# Nanobody design review: DUF3783 domain-containing protein from Eubacteriales

Target, the DUF3783 domain-containing protein (possibly one domain of it), numbered from the first residue shown: MREMVLYYNTVQNPNVAKLKGVLVRMGVRIKNITPEQVTQTVGYLAGIEGYPESEIPEVLPVIEEEMLVMRGFTSRRMDELLMNLRKAGVPKIALKAVVTESNCGWSFYHLYEEIREEHKKMSL

Starting binder, a nanobody, also numbered sequentially rather than by an antibody scheme: EVQLQASGGGFVQPGGSLRLSCAASGSTFSDYYMGWFRQAPGKEREFVSAISDTGGGRSYYADSVKGRFTISRDNSKNTVYLQMNSLRAEDTATYYCAPLLNFSSGLGPSYWGQGTQVTVSS

Modelled complex:
């Protein structure tokens, strides 16, 4: 299983280039998630067999926060990624997740809602 | 690779106290939330408590343990703790610690480590 990151960000800044540089150096595939794709399933976006593309609704929900979702990482490689991002000066990304069996069928937007709410609870 | 060593379990009477420790290896401990989970025989593993990645961060508790358990961490020692007071028979379980990225419904951490047995008996 190849290592992949689903990356969502609508704001261009120098930290994006640093983050992508780390991913390229580590040999991690990058899937840039667009605002039109937020209603697709996590499994579809991650390229997992059995998750077909969904129809795009007329009204799309909006994600305004950076997200980093990891697929195919071992614990060691996840530790390495987080350490390399820190060393490169990339600020900690609040909304991070891994692709799991339980969340593959969720829309990317649903994943966003779940981790955002949990992050708010832990940050008070 | 992060390695986890949970300890501090044992036998205790109802109303007693225990302090669990979980030492982690690796330089990225401070990049993770840390959580405690427990599993009683024949039951699903359930969430107990979590603490954010910084020393000034927040803690969260399952309703069944609020007011009785206190989670803390020492990032300089790569260690998370669970102080368990006013223990009840229903707290009997194997307790596990795990690194977390978040609490999404993927509350299954990537590595569970070895658990420590807590037995509360009258």
């Amino acid at each position: 299983m190849r290592e992949m990151v689903l990356y969502y960000n609508t704001v261009q800044n120098p930290n994006v280039a640093k983050l992508k540089g780390v991913l390229v150096r580590m040999g991690v595939r990058i899937k840039n998630i667009t605002p039109e794709q937020v209603t697709q399933t996590v499994g579809y976006l991650a390229g997992i067999e059995g998750y077909p593309e969904s129809e795009i609704p007329e009204v799309l929900p909006v994600i305004e926060e950076e997200m980093l979702v990891m697929r195919g990482f071992t614990s060691r490689r996840m530790d390495e990624l987080l350490m390399n991002l820190r060393k490169a000066g990339v600020p900690k990304i609040a909304l991070k997740a891994v692709v799991t069996e339980s969340n593959c069928g969720w829309s990317f937007y649903h994943l966003y809602e779940e981790i955002r709410e949990e992050h708010k609870k832990m940050s008070l | 690779e992060v390695q986890l060593q949970a300890s501090g379990g044992g036998f205790v009477q109802p109303g007693g106290s225990l302090r669990l420790s979980c030492a982690a290896s690796g330089s990225t401990f401070s990049d993770y939330y840390m959580g405690w989970f427990r599993q009683a025989p024949g039951k699903e593993r359930e969430f107990v408590s979590a603490i954010s990645d910084t020393g000034g961060g927040r803690s969260y508790y399952a309703d069944s343990v609020k007011g009785r358990f206190t989670i803390s961490r020492d990032n300089s020692k790569n260690t998370v703790y669970l102080q368990m007071n006013s223990l009840r028979a229903e707290d009997t379980a194997t307790y596990y610690c795990a690194p977390l990225l978040n609490f999404s419904s993927g509350l299954g951490p990537s590595y569970w480590g070895q658990g420590t047995q807590v037995t509360v008996s009258s």

Every structure and every binding outcome described here was computed, and none was measured.

## CDR3 across the target's Ser102 and Lys96

Round 1 tested Gly106Glu in the binder's CDR3. With this mutation, the binder was expected to bind more tightly, and Glu106 was carried forward. The starting design had no pose reliable enough to read, so there is no trustworthy "before" at this position. In the new model, Glu106 hydrogen-bonded to the target's Ser102. A plausible reason is that glutamate offers a polar side chain where glycine has none.

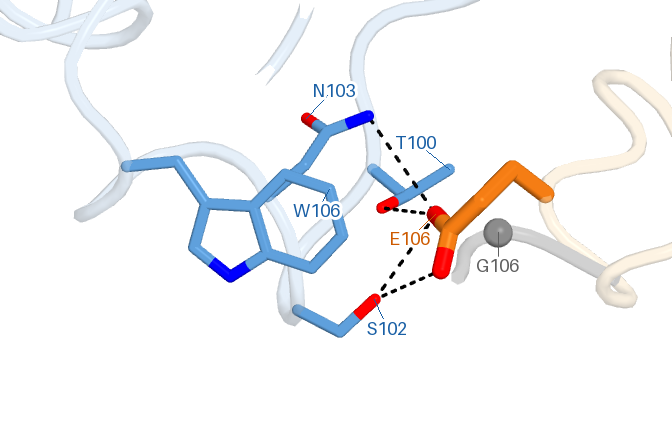
Gly106Glu near target residues Thr100, Ser102, Asn103 and Trp106, with the old side chain in gray, the new one in orange and the target in blue. Throughout, dashed lines are the polar contacts of just the one model drawn; the description keeps to bonds found in a majority of the models.

Round 2 combined Arg58Gly in CDR2 with Leu101Arg, Asn102Asp and Ser104Asn in CDR3. This variant was predicted to bind much less tightly than the working design, which stayed unchanged. Before the change, Arg58 lay along target residues Lys121 to Leu124, and Leu101 was packed against Met78, Lys96 and Ala97. The Asn102 side chain hydrogen-bonded to the backbone of Lys96, while Ser104 bonded to Glu118 through both backbone and side chain. The variant's pose was too uncertain to show what replaced these contacts. Placing a charged arginine where leucine had met Met78 and Ala97 may have hurt, but the four mutations cannot be separated.

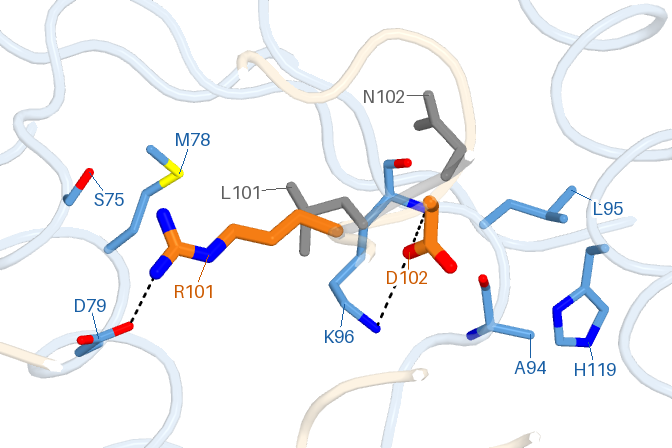
Leu101Arg and Asn102Asp near target residues Ser75, Met78, Asp79, Ala94, Leu95, Lys96 and His119.

## CDR1 at Asp79, and CDR3 at the Lys96 backbone

Round 3 tested Tyr32Arg in CDR1. Probably, this mutation left the binder holding the target much less tightly, so Tyr32 was kept. Tyr32 had hydrogen-bonded to the target's Asp79 and packed against Asp79 and Leu82. No dependable pose came back for Arg32. Arginine's charge should suit Asp79, so the likelier cost is the loss of an aromatic ring beside Leu82.

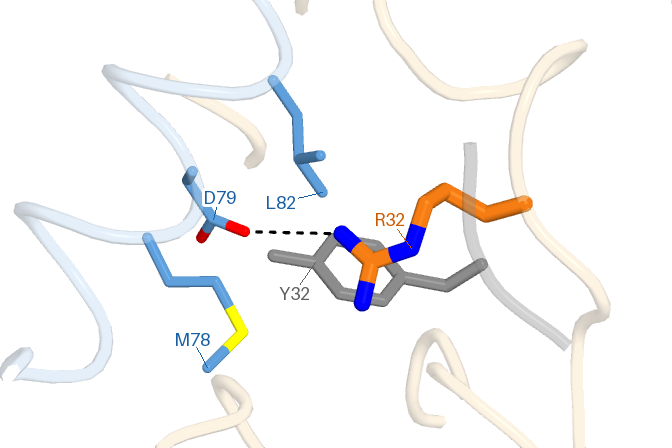
Tyr32Arg near target residues Met78, Asp79 and Leu82.

Round 4 tested Asn102Arg in CDR3. It seemed that this mutation, placed in the working design, was unfavorable to binding, and it was dropped. The Asn102 side chain had been hydrogen-bonded to the backbone of the target's Lys96. The model of the variant was not firm enough to say what Arg102 did instead. Arginine is larger than asparagine and carries the same charge as Lys96, which may explain the poor fit.

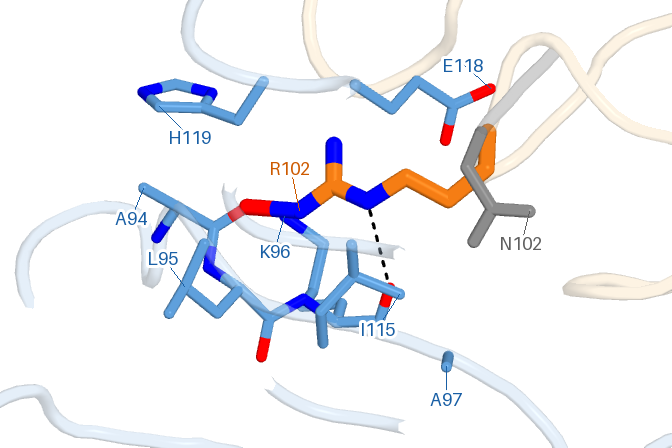
Asn102Arg near target residues Ala94, Leu95, Lys96, Ala97, Ile115, Glu118 and His119.

Round 5 returned to the same position with Asn102Gly. For binding to the target, this mutation was predicted to be strongly detrimental, and Asn102 stayed. The contact at stake was again the side-chain hydrogen bond to the Lys96 backbone. The new pose could not be trusted in detail, but glycine has no side chain with which to make that bond.

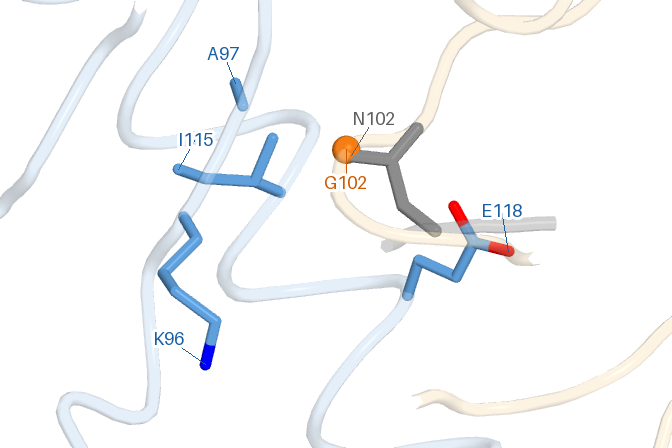
Asn102Gly near target residues Lys96, Ala97, Ile115 and Glu118.

## CDR2 beside Lys92 and Met122

Round 6 tested Thr54Tyr in CDR2. With this mutation, the binder was expected to bind less tightly, and the working design was retained. Thr54 had made no lasting contact with the target. Tyr54 packed against the target's Lys92, and the binder's Pro109 now touched Val98. Contacts were gained and none was seen to be lost, so the contacts do not explain the result.

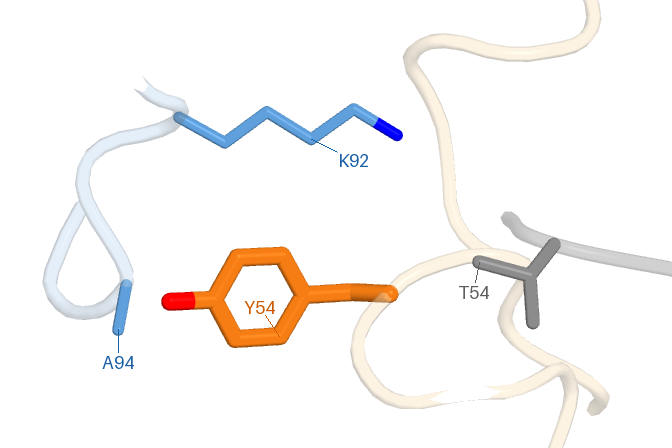
Thr54Tyr near target residues Lys92 and Ala94, with the old binder laid onto the new pose.

Round 7 tested Ser52Glu, also in CDR2. This variant was predicted to bind more tightly than the working design, and Glu52 was carried forward. Ser52 had packed against the target's Met122, which Glu52 only grazed. Elsewhere, Asp31 came to rest on Leu82 and Ser59 formed a backbone-to-backbone hydrogen bond with Ser123, while Tyr33 lost its hydrogen bond to His119. These mixed changes do not clearly account for the predicted gain.

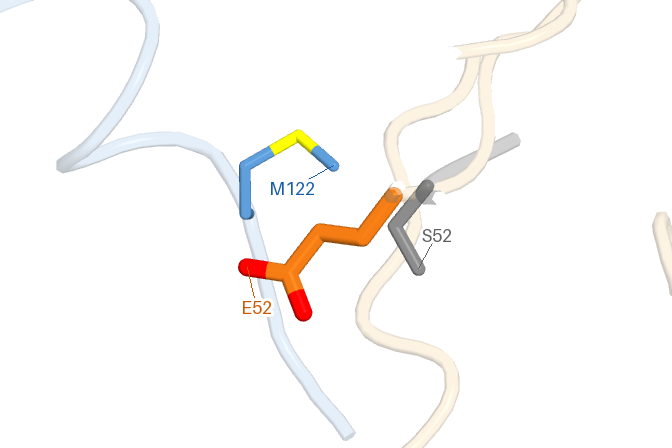
Ser52Glu near target residue Met122.

## The edges of CDR1 and CDR2

Round 8 combined Ser27Phe and Ser30Asp in CDR1 with Gly56Lys and Ser59Asn in CDR2. Probably, this set left the binder gripping the target much less tightly, and none of it was kept. Through their backbones, Ser27 had hydrogen-bonded to the target's Arg86, Ser30 to Lys92, and Ser59 to the backbone of Ser123. Gly56 had only skimmed Leu124. The variant gave no pose worth interpreting. All four replacements are larger than the residues they displaced, and that bulk may have disturbed the loops, though no single one can be blamed.

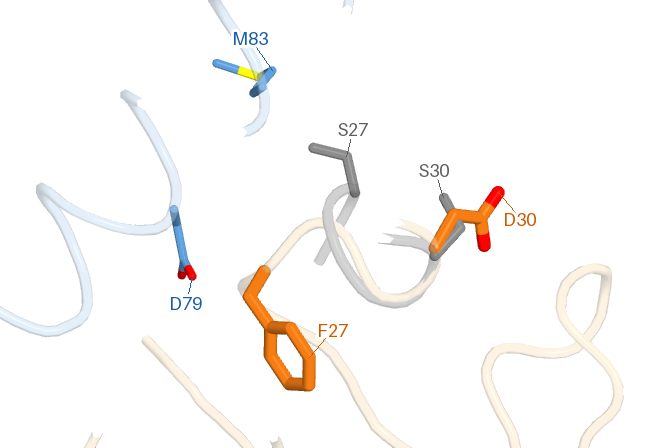
Ser27Phe and Ser30Asp near target residues Asp79 and Met83, with the variant laid onto the earlier design's pose.

## CDR3 from Ser75 to Leu111, and CDR2 at Met122

Round 9 combined Glu52Gly in CDR2 with Ser105Thr, Glu106Gly and Ser110Leu in CDR3. It seemed that this set, placed in the working design, was highly favorable to binding, and all four mutations were carried forward.

Gly52 still grazed the target's Met122. Gly106 brushed Thr100 and Ser102, where Glu106 had packed against Ser102. Neither Ser105 nor Ser110 had held a lasting contact. Thr105 now made backbone hydrogen bonds to Thr100 and Asn103 and packed against the target's Trp106 and Leu111. Leu110 made a backbone hydrogen bond to Ser75 and packed against Met78. In CDR1, Thr28 gained a hydrogen bond to Asp79, and Tyr33 both bonded to and packed on Glu118. In exchange, Arg58 lost its packing on Met122, Ser123 and Leu124. Leucine meeting the apolar Met78 is a sensible contributor, but the credit belongs to the set.

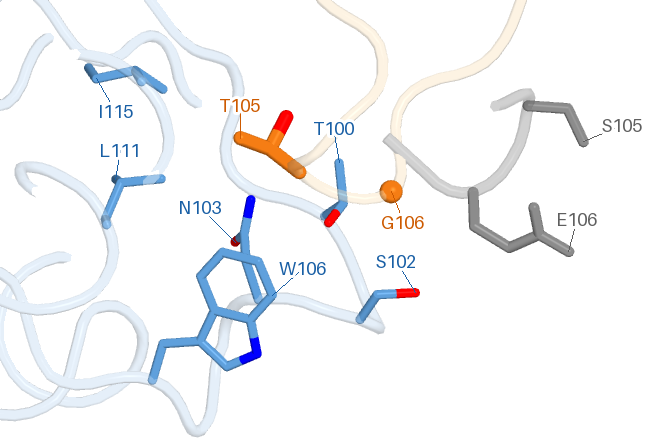
Ser105Thr and Glu106Gly near target residues Thr100, Ser102, Asn103, Trp106, Leu111 and Ile115, with the old binder laid onto the new pose.

Round 10 tested Gly52Asp. For binding to the target, this mutation was predicted to be strongly detrimental, and Gly52 stayed. Asp52 had no lasting contact of its own. Asp31 now packed on Arg86, Tyr32 bonded to the backbone of Asp79, and Asp53 packed on Lys92. Against that, Thr28 lost its hydrogen bond to Asp79, and Tyr33 lost both its bond to and its packing on Glu118. Those losses in CDR1 may be the main cost. Charge alone is not a safe explanation, since Glu52 had been predicted to help in an earlier background.

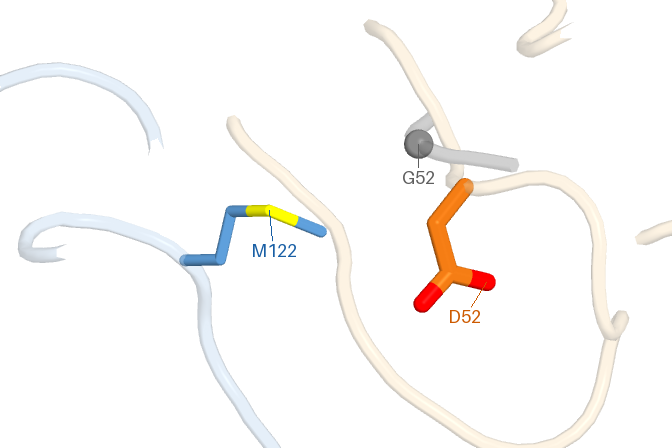
Gly52Asp near target residue Met122.

## CDR1 along Asp79, Leu82 and Arg86

Round 11 combined Thr28Asp and Tyr33Pro in CDR1 with Leu101Asn and Leu107Phe in CDR3. With these mutations, the binder was expected to bind far less tightly, and the working design stood. Thr28 had bonded to Asp79 and packed on Asp79 and Met83, and Tyr33 had bonded to Glu118 and packed on Glu118 and Met122. Leu101 had covered Lys96 and Ala97, and Leu107 had covered Val98 and Thr100. The new arrangement could not be modelled with confidence. Asp28 would put a second negative charge near Asp79, a likely penalty, but the four effects remain tangled.

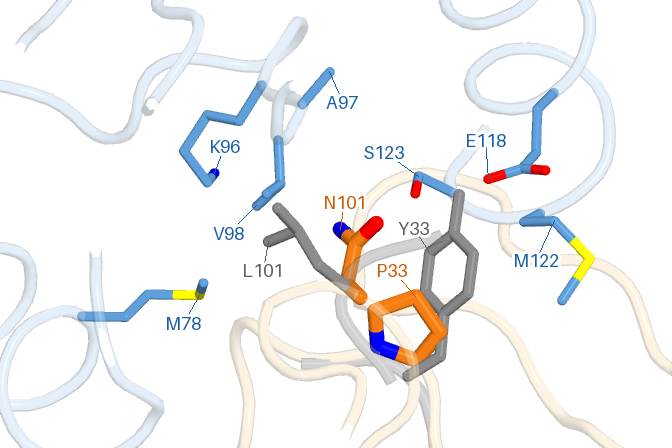
Leu101Asn and Tyr33Pro near target residues Met78, Lys96, Ala97, Val98, Glu118, Met122 and Ser123, with the variant laid onto the earlier design's pose.

Round 12 tested Asp31Phe. This variant was predicted to bind much less tightly than the working design, so Asp31 was kept. Asp31 had formed a salt bridge with the target's Arg86 and packed on Leu82. Phe31 packed on both residues but could not replace the charge pairing, which is the likeliest reason for the loss. The backbone hydrogen bonds from Ser27 to Arg86 and from Ser30 to Lys92 also disappeared, as did Tyr33's bond to Glu118. New contacts from Arg58 to Met122 and from Phe103 to Glu118 did not make up for this in the prediction.

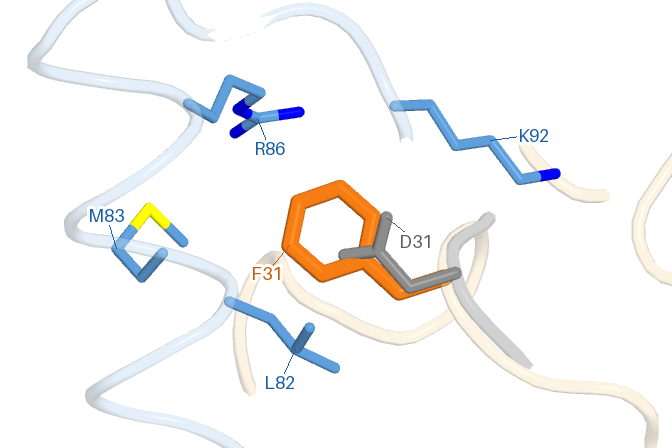
Asp31Phe near target residues Leu82, Met83, Arg86 and Lys92.

## CDR3 at Val98, and CDR1 at Glu118

Round 13 tested Leu107His in CDR3. Probably, this mutation left the binder holding the target less tightly, and it was not adopted. Leu107 had packed against the target's Val98 and Thr100, whereas His107 touched only Thr100. Histidine is more polar than leucine and so probably a poorer partner for valine.

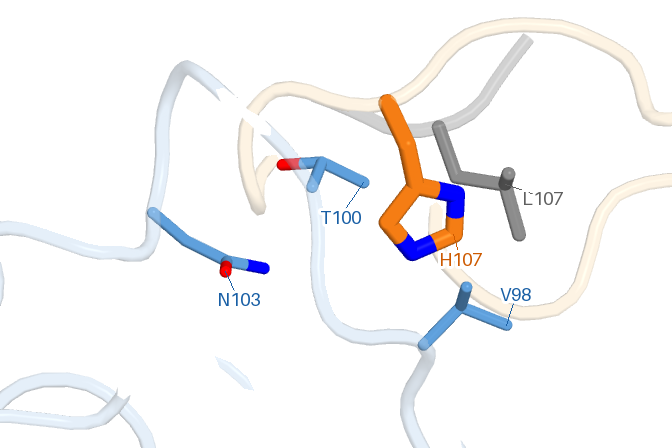
Leu107His near target residues Val98, Thr100 and Asn103.

Round 14 tested Tyr33Met in CDR1. It seemed that this mutation, placed in the working design, was strongly unfavorable to binding, and Tyr33 stayed. Met33 still packed on the target's Met122 but lost the hydrogen bond to Glu118 and the packing there. Methionine has no hydroxyl group to take over that bond, which probably matters. In CDR2, Asp53 and Thr54 lost their hydrogen bonds to Ser123, and Arg58 shifted its backbone pairing from Lys121 to Met122. Arg58 also packed on Met122, and Phe103 on Glu118.

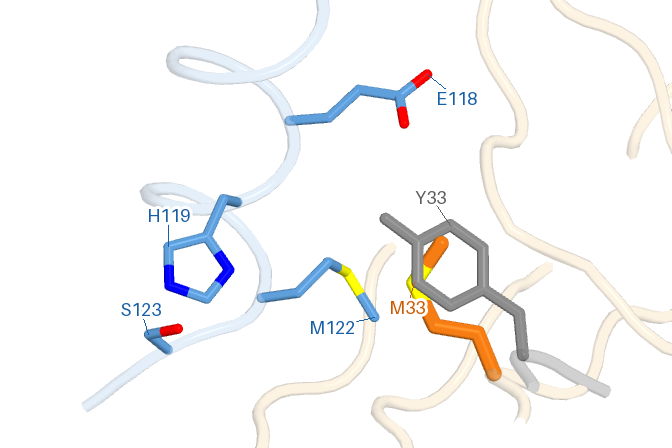
Tyr33Met near target residues Glu118, His119, Met122 and Ser123.

## CDR1 and CDR3 in combination

Round 15 combined Tyr32Phe in CDR1 with Ser104Leu, Leu107Tyr and Leu110Ser in CDR3. For binding to the target, this set was predicted to be highly detrimental, and it was set aside. Phe32 kept its packing on Leu82 but lost its contacts with Asp79, the hydrogen bond being out of reach for a ring without a hydroxyl. Leu104 kept the backbone bond to Glu118 and packed there, but lost the side-chain bond. Tyr107 still covered Val98 and Thr100. Ser110 bonded to Ser75 but no longer packed on Met78. Tyr33's bond to Glu118 and Thr54's to the Ser123 backbone were lost too, so the damage cannot be assigned to one mutation.

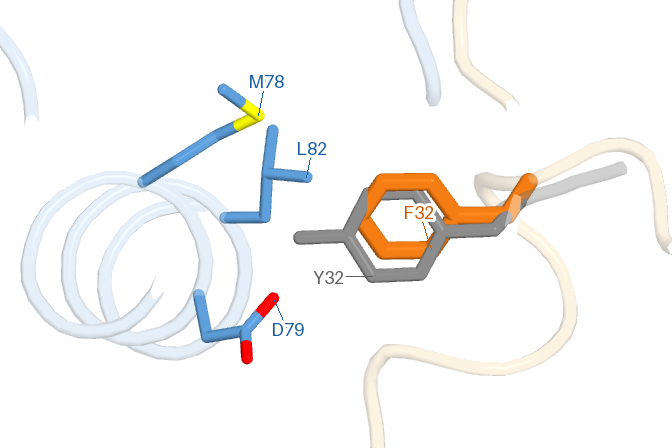
Tyr32Phe near target residues Met78, Asp79 and Leu82.

Round 16 combined Gly52Ser in CDR2 with Asn102Ala, Leu107Tyr and Leu110Ser in CDR3. With these mutations, the binder was expected to bind far less tightly, and none was kept. Ser52 gained a side-chain hydrogen bond to the backbone of Met122. Ala102, unable to make asparagine's bond to the Lys96 backbone, only skimmed Lys96, Ile115 and Glu118. Tyr107 and Ser110 had no lasting contacts. Tyr33 lost its bond to Glu118, and Asp53 and Thr54 lost theirs to Ser123. Extra packing by Arg58 and Phe103 did not offset this in the prediction, and the four contributions cannot be separated.

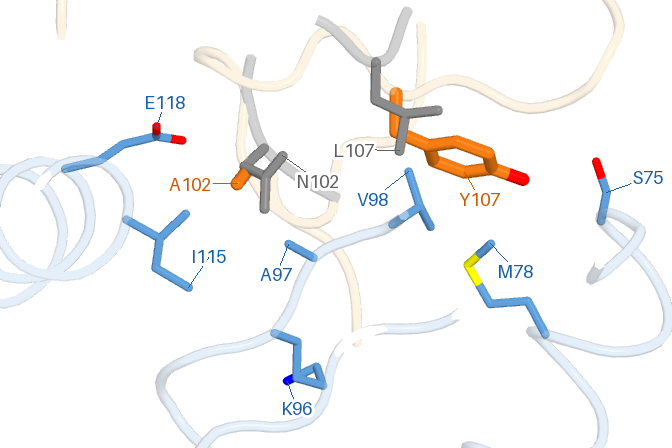
Asn102Ala and Leu107Tyr near target residues Ser75, Met78, Lys96, Ala97, Val98, Ile115 and Glu118.

## The resulting design

The best design overall was the one from round 9. It differs from the starting binder by Ser52Gly, Ser105Thr and Ser110Leu, with position 106 back to glycine. It is predicted to bind far more tightly than the start, through a confidently modelled interface.

Final binder: EVQLQASGGGFVQPGGSLRLSCAASGSTFSDYYMGWFRQAPGKEREFVSAIGDTGGGRSYYADSVKGRFTISRDNSKNTVYLQMNSLRAEDTATYYCAPLLNFSTGLGPLYWGQGTQVTVSS

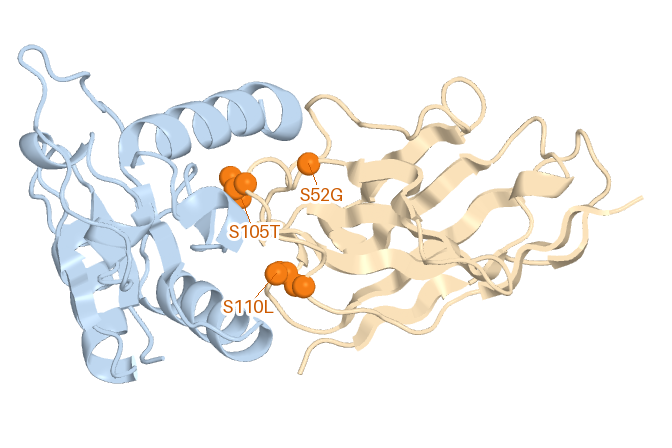
The whole final complex, with the target in pale blue, the binder in pale orange and the side chains that differ from the start as orange spheres.

## What this target wants from a binder

The predictions favor a CDR1 that pairs polar groups with the target's charged helix residues. Asp31 answers Arg86, and phenylalanine there was predicted to be costly. Tyr32 serves Asp79 and Leu82, and Tyr33 serves Glu118 and Met122. Both positions appear to favor an aromatic ring and a hydroxyl together: arginine at 32 and methionine at 33 were each predicted to be much worse alone, while phenylalanine at 32 and proline at 33 were tested only within unfavorable sets.

In CDR3, position 102 favors asparagine for its bond to the Lys96 backbone. Arginine and glycine were each predicted to be worse alone, and aspartate and alanine in company. Position 107 favors leucine against Val98 and Thr100. Histidine was worse alone in the predictions, and the aromatic replacements were tested only in sets. Leu101 against Lys96 and Ala97, Ser104 at Glu118, Thr105 near Trp106 and Leu111, and Leu110 on Met78 all look useful, but with less certainty, because they were changed only in combinations.

In CDR2, Asp53 and Thr54 reach Ser123, and Asp53 also pairs with Lys92. Tyrosine at 54 was predicted to be worse, though in an earlier background. Position 52 depends on context: glutamate was predicted to help early on, yet aspartate was strongly unfavorable once glycine was in place. Glycine is the safer choice there.

What to avoid, on these predictions, is giving up the charge pairing at Arg86, the hydrogen bonds to Asp79, Glu118 and the Lys96 backbone, or the apolar cover over Val98. New contacts elsewhere rarely made up for such losses.